# Varying a minibinder against the phenazine biosynthesis protein PhzF

The target was the phenazine biosynthesis protein PhzF from Gammaproteobacteria.

Target sequence: MDRFVEFYHLNAFVAQGQGGNPAGVVRHADMLDDAQMQAIATDFGYPETAFICHSEHADIRLRFFTPTNEVAFCGHATVATFSALWQLGELEAGDYTQETGAGVLQVSILDSGKVNFETAIPVISDGPNEKVIADAFHIDSKDILSTGLPVKVVSAGGPNIILPLASLDALARMSQDREAVIALTEAYDCIGVHAFALSPHESDITACCRNFAPAVGVDEEAATGSAAAALAAYLTEYQGTHNRFVFEQGEHIGARSLLSAVVKVDAQGHHRAWVGGEANTLARRGYRLDAISA

Starting binder sequence: MQIMISKDPDYIDQDFEDIMKVIEKYGLTIEELAELLGYQNDNVIFFENDGDIYVDFSPKYTVLEGYIILEKFEEKVREMLQ

The predicted pose of the binder on its target:
């Protein structure tokens, strides 16, 4: 007899209901062991699949698997999960906690169904030389230096090289030398490079972004929640005049995404980013797989 | 694996409506429509059962890959409505 696994496909961080970053969401996962969760995630093929479990320490427990391994936390799969539960009527708008491999983290669902989640405390350290990273992306180092902003490593749960660019044109012209970008991210212990160009002051968009993580098998990602948190912390530190941000990502790969971020001070006085986004409407019935690995 | 495009009124399923509009307009079956658009083959089989549309994907496809193929098919269907 075939085993059924109830699941949902959502794109998180959508822009007007389109684009975003896909995630699988599996409900009622308490009866699955680690090998079964991994086998399901492998068969699903999403960047991450979230498994909803009971928690004794939080409102729900989420486990996140890539096709190859478990990861401690995934922002877009968190958005997908809470949005799905809200759309199904299982959660109302409100404040929740999620138990994850990265600890118990706060999540909010707004009346609109938008999901905001707490990230790890940001840490800023020195980044690569501007000419070296400009060469890796086949751009002019003047496109970086003219910003007056530094190239830094910032981690809000996932370290990224934050790369400021002087214009949207410079951002669009980036073309990675895959081997050079792998070498840079490995040298700086980073998942990827998060490049941005500030939008005009009148725009509702703070910055347009591109994220490259070839060392982990992602040439360019549609929406990167941990990098959005890192960028929000970066801009708070180096531009200092605001704490609310809206980032656009994924346009250059046909998956336009919108991520909001707010920098808040936690109970210990640390600046901490919250990242938010919407998921697409739950438009399809859940699909069933006939087999779970024995 | 098998993906169902639901006629279920409890879901917002513009894809089902668009497919049915094209089928009615041109007098096709779902199998004929899929063949016309180049999506019917040994690895991807569209069929109808009890008013719902199904796509049976070769085991070599992940669920995400199946959704990507289906989204491209649905985009071509929408082009036929314009």
């Amino acid at each position: 007899m075939d085993r059924f696994v109830e699941f949902y496909h959502l794109n998180a961080f959508v822009a007007q209901g389109q684009g975003g970053n896909p995630a699988g969401v599996v409900r009622h996962a308490d009866m699955l062991d680690d090998a079964q969760m991994q086998a399901i995630a492998t068969d699903f093929g999403y960047p991450e699949t979230a498994f909803i479990c009971h928690s004794e320490h939080a409102d729900i427990r989420l486990r996140f698997f890539t096709p190859t391994n478990e990861v401690a936390f995934c922002g877009h799969a968190t958005v997908a999960t809470f949005s799905a539960l809200w759309q199904l009527g299982e959660l109302e708008a409100g404040d929740y906690t999620q138990e994850t491999g990265a600890g118990v983290l706060q999540v909010s669902i707004l009346d609109s169904g938008k999901v905001n989640f707490e990230t790890a405390i940001p840490v800023i350290s020195d980044g690569p030389n501007e000419k070296v990273i400009a060469d890796a992306f086949h751009i002019d180092s003047k496109d970086i230096l003219s910003t007056g902003l530094p190239v830094k490593v910032v981690s809000a749960g996932g370290p990224n090289i934050i790369l400021p660019l002087a214009s949207l044109d410079a951002l669009a012209r980036m073309s990675q030398d895959r081997e050079a970008v792998i070498a840079l991210t490995e040298a700086y212990d980073c998942i990827g490079v998060h490049a941005f160009a500030l939008s005009p002051h009148e725009s509702d968009i703070t910055a347009c972004c591109r994220n490259f993580a070839p060392a982990v098998g992602v040439d360019e990602e549609a929406a990167t929640g941990s990098a959005a948190a890192a960028l929000a912390a970066y801009l708070t530190e180096y531009q200092g005049t605001h704490n609310r941000f809206v980032f656009e990502q994924g346009e250059h790969i046909g998956a336009r995404s919108l991520l909001s971020a707010v920098v808040k001070v936690d109970a210990q006085g640390h600046h901490r980013a919250w990242v938010g986004g919407e998921a697409n409407t739950l438009a399809r019935r859940g699909y069933r797989l006939d087999a779970i690995s024995a | 694996m098998q993906i169902m495009i639901s006629k279920d009124p409890d879901y917002i399923d513009q894809d089902f409506e668009d497919i049915m509009k094209v089928i009615e307009k041109y007098g096709l079956t779902i199998e004929e429509l899929a063949e016309l658009l180049g999506y019917q083959n040994d690895n991807v089989i569209f069929f109808e059962n009890d008013g719902d549309i199904y796509v049976d994907f070769s085991p070599k496809y992940t669920v995400l890959e199946g959704y990507i193929i289906l989204e491209k098919f649905e985009e071509k269907v929408r082009e036929m409505l314009q």

Every structure and binding effect described here was predicted by computation, not measured.

## Round 1: aspartate 13 to valine

The change was aspartate 13 to valine, in a binder loop, and the predicted hold on the target was probably looser. Valine swapped a negative charge for a small, branched hydrocarbon. Neither version could be placed reliably on PhzF, so no contact explained the result. The starting design remained the template, the best design so far and the basis for the next replacement.

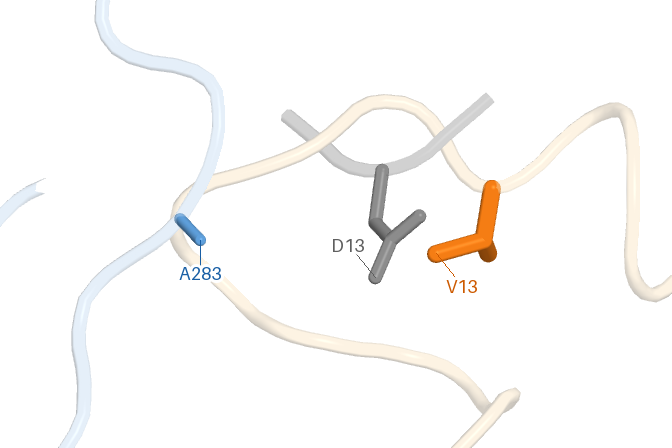
Aspartate 13 to valine near target Ala283, with the old side chain in gray, the new one in orange and the target in blue. These views use one predicted model apiece and draw its polar contacts as dashes; the text follows the consensus of the predictions, so the two can differ.

## Round 2: isoleucine 3 to tryptophan, methionine 4 to tyrosine

As I read the prediction, changing isoleucine 3 to tryptophan and methionine 4 to tyrosine was a loss for binding. Both replacements put bulky aromatic rings on the binder's first strand. The binding geometry stayed uncertain, and neither could be blamed individually. Both were dropped.

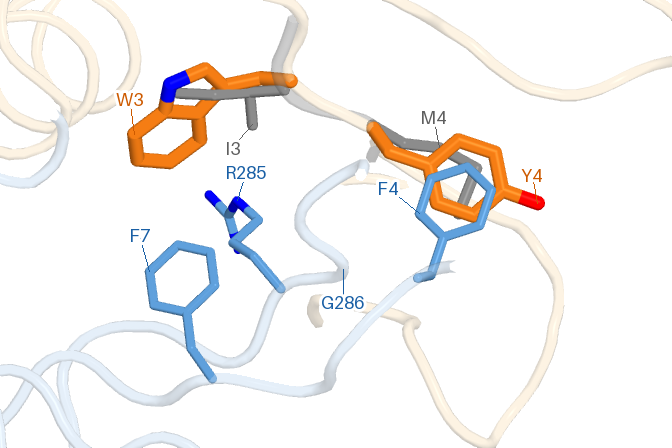
Isoleucine 3 to tryptophan and methionine 4 to tyrosine, with the old binder overlaid on the new pose beside target Phe4, Phe7, Arg285 and Gly286.

## Round 3: isoleucine 3 and glutamate 74 to tryptophan

Following the change of both isoleucine 3 and glutamate 74 to tryptophan, PhzF was expected to be bound less well than by the template. The second replacement removed a charge from the binder's third helix. Trp3 had now appeared in two discarded variants, but never alone, and no dependable structure showed whether it was responsible.

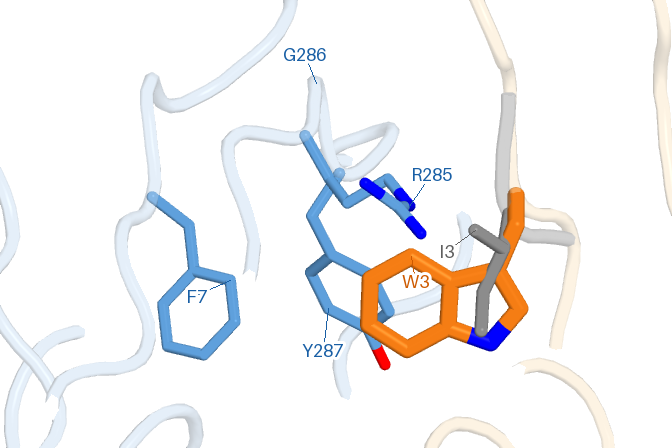
Isoleucine 3 to tryptophan, with the binders overlaid beside target Phe7, Arg285, Gly286 and Tyr287.

## Round 4: threonine 62 to serine

In the threonine 62 to serine mutant, predicted binding was diminished. Serine kept the hydroxyl of this binder loop residue but gave up a methyl group. That may have made the loop more flexible, though there were no trustworthy contacts to check. Thr62 stayed.

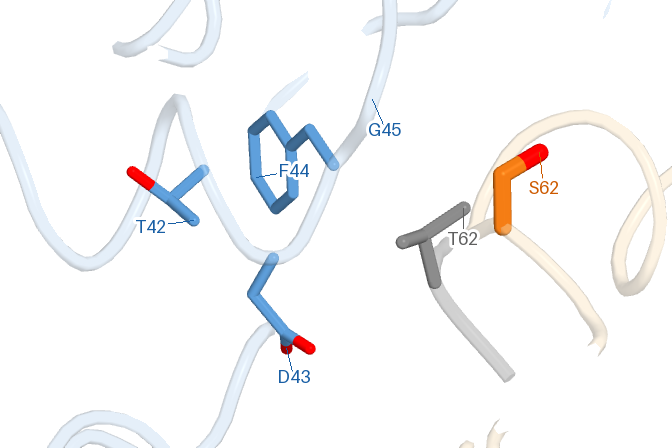
Threonine 62 to serine, shown with target Thr42, Asp43, Phe44 and Gly45.

## Round 5: aspartate 8 to glutamate

The replacement was aspartate 8 to glutamate, and its computed effect was a looser hold. The charge in this binder loop was unchanged, while the side chain grew by one carbon. With the binder's placement unresolved, the cause was unclear. The template kept Asp8.

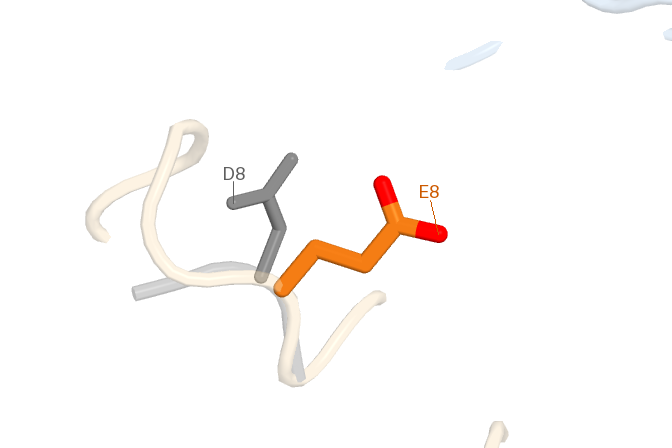
Aspartate 8 to glutamate, with the binders superimposed and no target residue near enough to draw.

## Round 6: threonine 62 to valine, leucine 64 to serine

To my eye, changing threonine 62 to valine and leucine 64 to serine amounted to a predicted loss for binding. The binder's loop lost a hydroxyl, and its third helix traded a hydrophobic side chain for a small polar one. The effects could not be separated or traced to contacts, and neither replacement was kept.

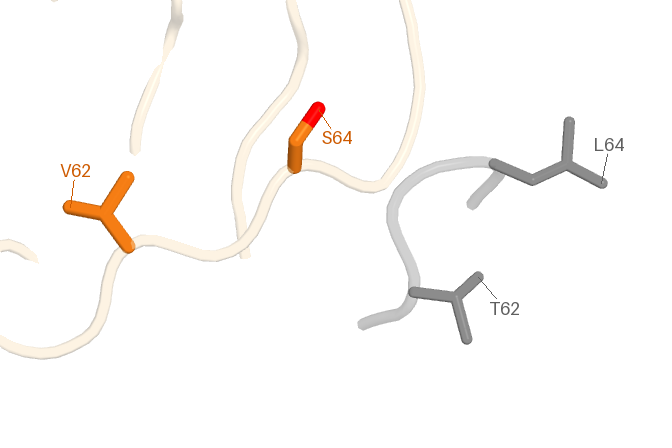
Threonine 62 to valine and leucine 64 to serine, with the binders overlaid and no target residue within drawing range.

## Round 7: valine 63 to glutamate

After the change of valine 63 to glutamate, the target was predicted to be held less well than by the template. A compact hydrophobic residue in the binder's third helix had become longer and charged. Charges are costly to bury, but the complex was too uncertain to show whether that applied here. Val63 was retained.

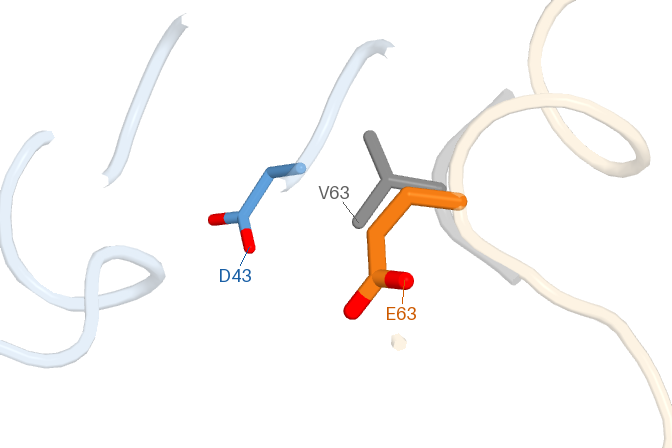
Valine 63 to glutamate, with the binders superimposed near target Asp43.

## Round 8: aspartate 15 to asparagine

In the aspartate 15 to asparagine mutant, modelled binding was roughly preserved. Asparagine removed a charge from the binder's first helix while keeping a similar shape. Since neither version had a well-defined position on PhzF, the tie said little about that charge's role at an interface. The template did not change.

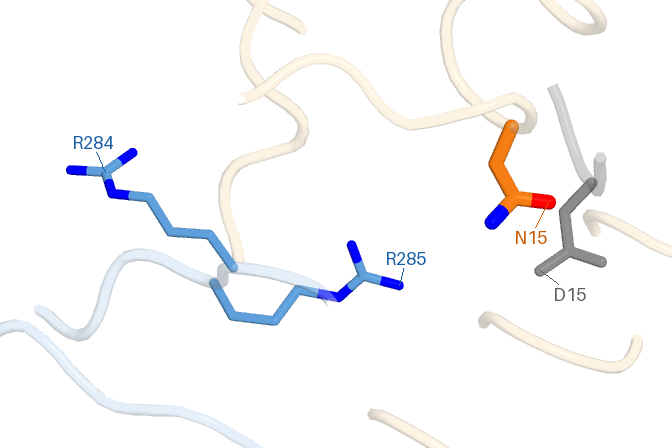
Aspartate 15 to asparagine, shown with target Arg284 and Arg285.

## Round 9: isoleucine 3 to lysine

Here the change was isoleucine 3 to lysine, and the expected grip on PhzF was looser. Isoleucine's branched shape suits a strand, which might explain why neither lysine nor the earlier tryptophan variants matched it. No reliable contacts were available to test that inference. The binder kept Ile3.

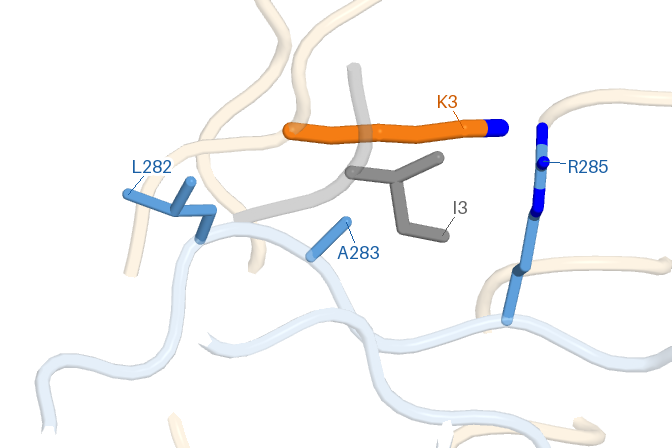
Isoleucine 3 to lysine, with the binders overlaid near target Leu282, Ala283 and Arg285.

## Round 10: leucine 64 to valine

The way I saw it, leucine 64 to valine was a loss for predicted binding. Valine kept this binder position hydrophobic but shortened its reach. Together with round 6, that hinted that leucine's length mattered, although the docking remained unsettled. The starting design was still the template.

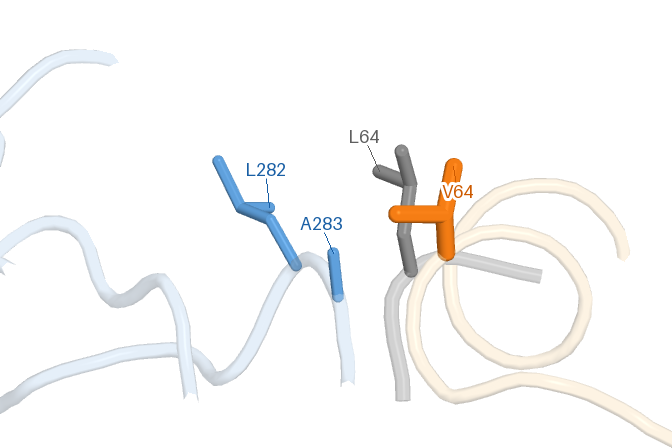
Leucine 64 to valine, with the binders superimposed near target Leu282 and Ala283.

## Round 11: asparagine 49 to glutamate

Following the change of asparagine 49 to glutamate, PhzF was predicted to be bound far better than by the template. The binder now took up a definite position, in which Glu49, on its second strand, formed a salt bridge with target Arg288.

Glutamate supplied a negative charge and extra reach, both suited to meeting an arginine. It also lay near the target's negatively charged Asp2, but the attraction apparently outweighed any repulsion and may have helped anchor the binder. This variant became the template.

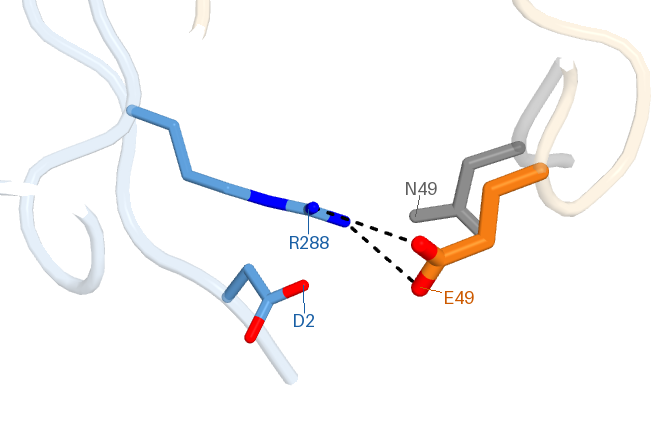
Asparagine 49 to glutamate, with the binders overlaid beside target Asp2 and Arg288.

## Round 12: tyrosine 54 to isoleucine

In the tyrosine 54 to isoleucine mutant, computed binding was enhanced. On the binder's third strand, Tyr54 had rested against target Phe4 and Arg288. The smaller Ile54 touched only Phe4, a natural partner for a hydrocarbon side chain.

Elsewhere, binder Asp15 gained a salt bridge with target Arg285, while binder Glu74 lost its own to that arginine. Binder Val63 and Tyr67 picked up contacts with target Tyr46 and Ala283, respectively, and binder Thr62 lost touch with target Phe44. The benefit may therefore have come from a wider resettling of the interface. Ile54 was carried forward.

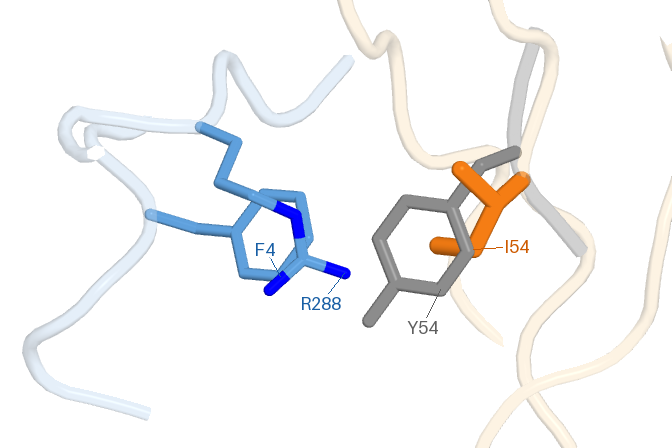
Tyrosine 54 to isoleucine, shown with target Phe4 and Arg288.

## Round 13: methionine 4 to alanine, tyrosine 11 to arginine

The replacements were methionine 4 to alanine and tyrosine 11 to arginine, and the predicted hold was tighter. Like methionine before it, binder Ala4 lay against target Phe4 and Gly286 and hydrogen-bonded to Gly286 backbone to backbone, an interaction that needs no long side chain. In the binder's loop, Tyr11 had touched target Glu6, whereas Arg11 found no lasting partner.

Its neighbours gained contacts, with binder Asp10 meeting target Leu88 and binder Ile12 reaching target Thr281 and Ala283. The loop may have seated better, but neither replacement could be credited alone. Both entered the template.

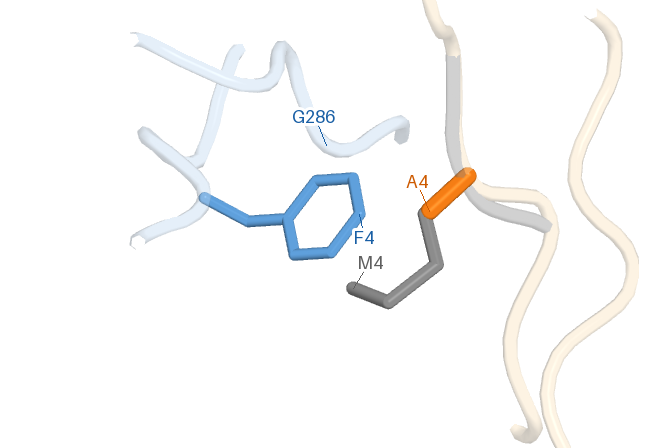
Methionine 4 to alanine, shown with target Phe4 and Gly286.

## Round 14: alanine 4 to methionine, tyrosine 67 to methionine

In my reading, changing alanine 4 to methionine and tyrosine 67 to methionine made little difference to predicted binding. The restored Met4 kept alanine's contacts. In the binder's third helix, Tyr67 had leaned on target His9, Leu282 and Ala283, while the flexible Met67 met Phe7, His9 and Arg285.

Binder Met1 gained a contact with target Tyr287. Target Arg284 gained a hydrogen bond from the backbone of binder Asp8 and a contact with binder Asp10, but lost binder Ile12. Binder Asp10 and Val63 also parted from target Leu88 and Tyr46, respectively. These shifts may have balanced out, and the template stood.

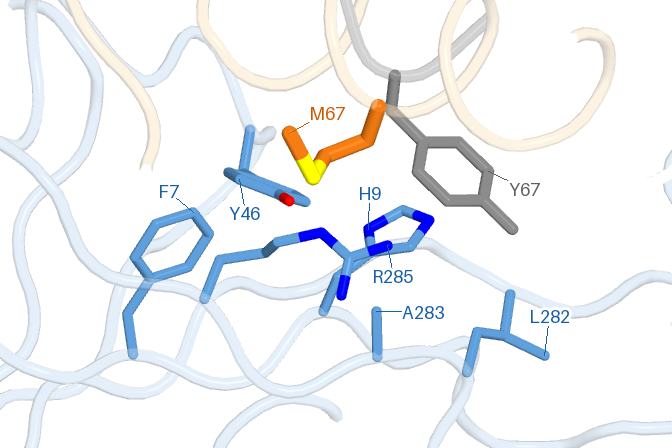
Tyrosine 67 to methionine, shown with target Phe7, His9, Tyr46, Leu282, Ala283 and Arg285.

## What the predictions favored against PhzF

The best design overall came from round 13 and was predicted to bind far better than the start. It carried methionine 4 to alanine, tyrosine 11 to arginine, asparagine 49 to glutamate and tyrosine 54 to isoleucine.

Final binder sequence: MQIAISKDPDRIDQDFEDIMKVIEKYGLTIEELAELLGYQNDNVIFFEEDGDIIVDFSPKYTVLEGYIILEKFEEKVREMLQ

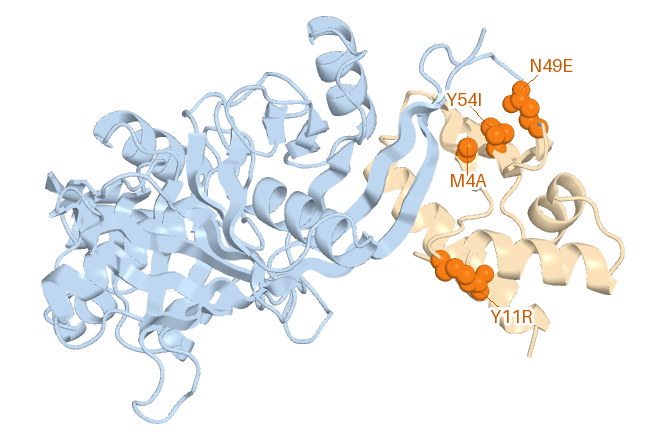
The whole final complex, with the target in pale blue, the binder in pale orange and side chains that differ from the start as orange spheres.

The predictions favored a binder strand paired with a target strand, with binder Gln2 and Ala4 making backbone hydrogen bonds to target Arg288 and Gly286. Branched hydrophobic side chains supported that pairing: binder Ile3 against target Phe7, Arg285 and Tyr287, and binder Ile54 against target Phe4. From its loop, binder Ile12 covered target Leu88, Thr281, Ala283 and Arg284.

They also favored acidic residues facing the target's arginines. Binder Glu49, which brought the largest predicted gain, paired with Arg288, while binder Asp13 and Asp15 paired with Arg285.

A further patch suited hydrophobic residues on the binder's third helix. Val63 and Leu64 both hydrogen-bonded to the backbone of target Phe44 and nestled against target Tyr46. Nearby, binder position 67 accepted tyrosine or, alongside Met4, methionine.

The predictions argued against lysine at binder position 3, glutamate at 8 or 63, serine at 62, valine at 64, the bulky aromatic pairs tried, and probably valine at 13. Those warnings came from variants with uncertain placement, but each involved a position that touched PhzF in the best design.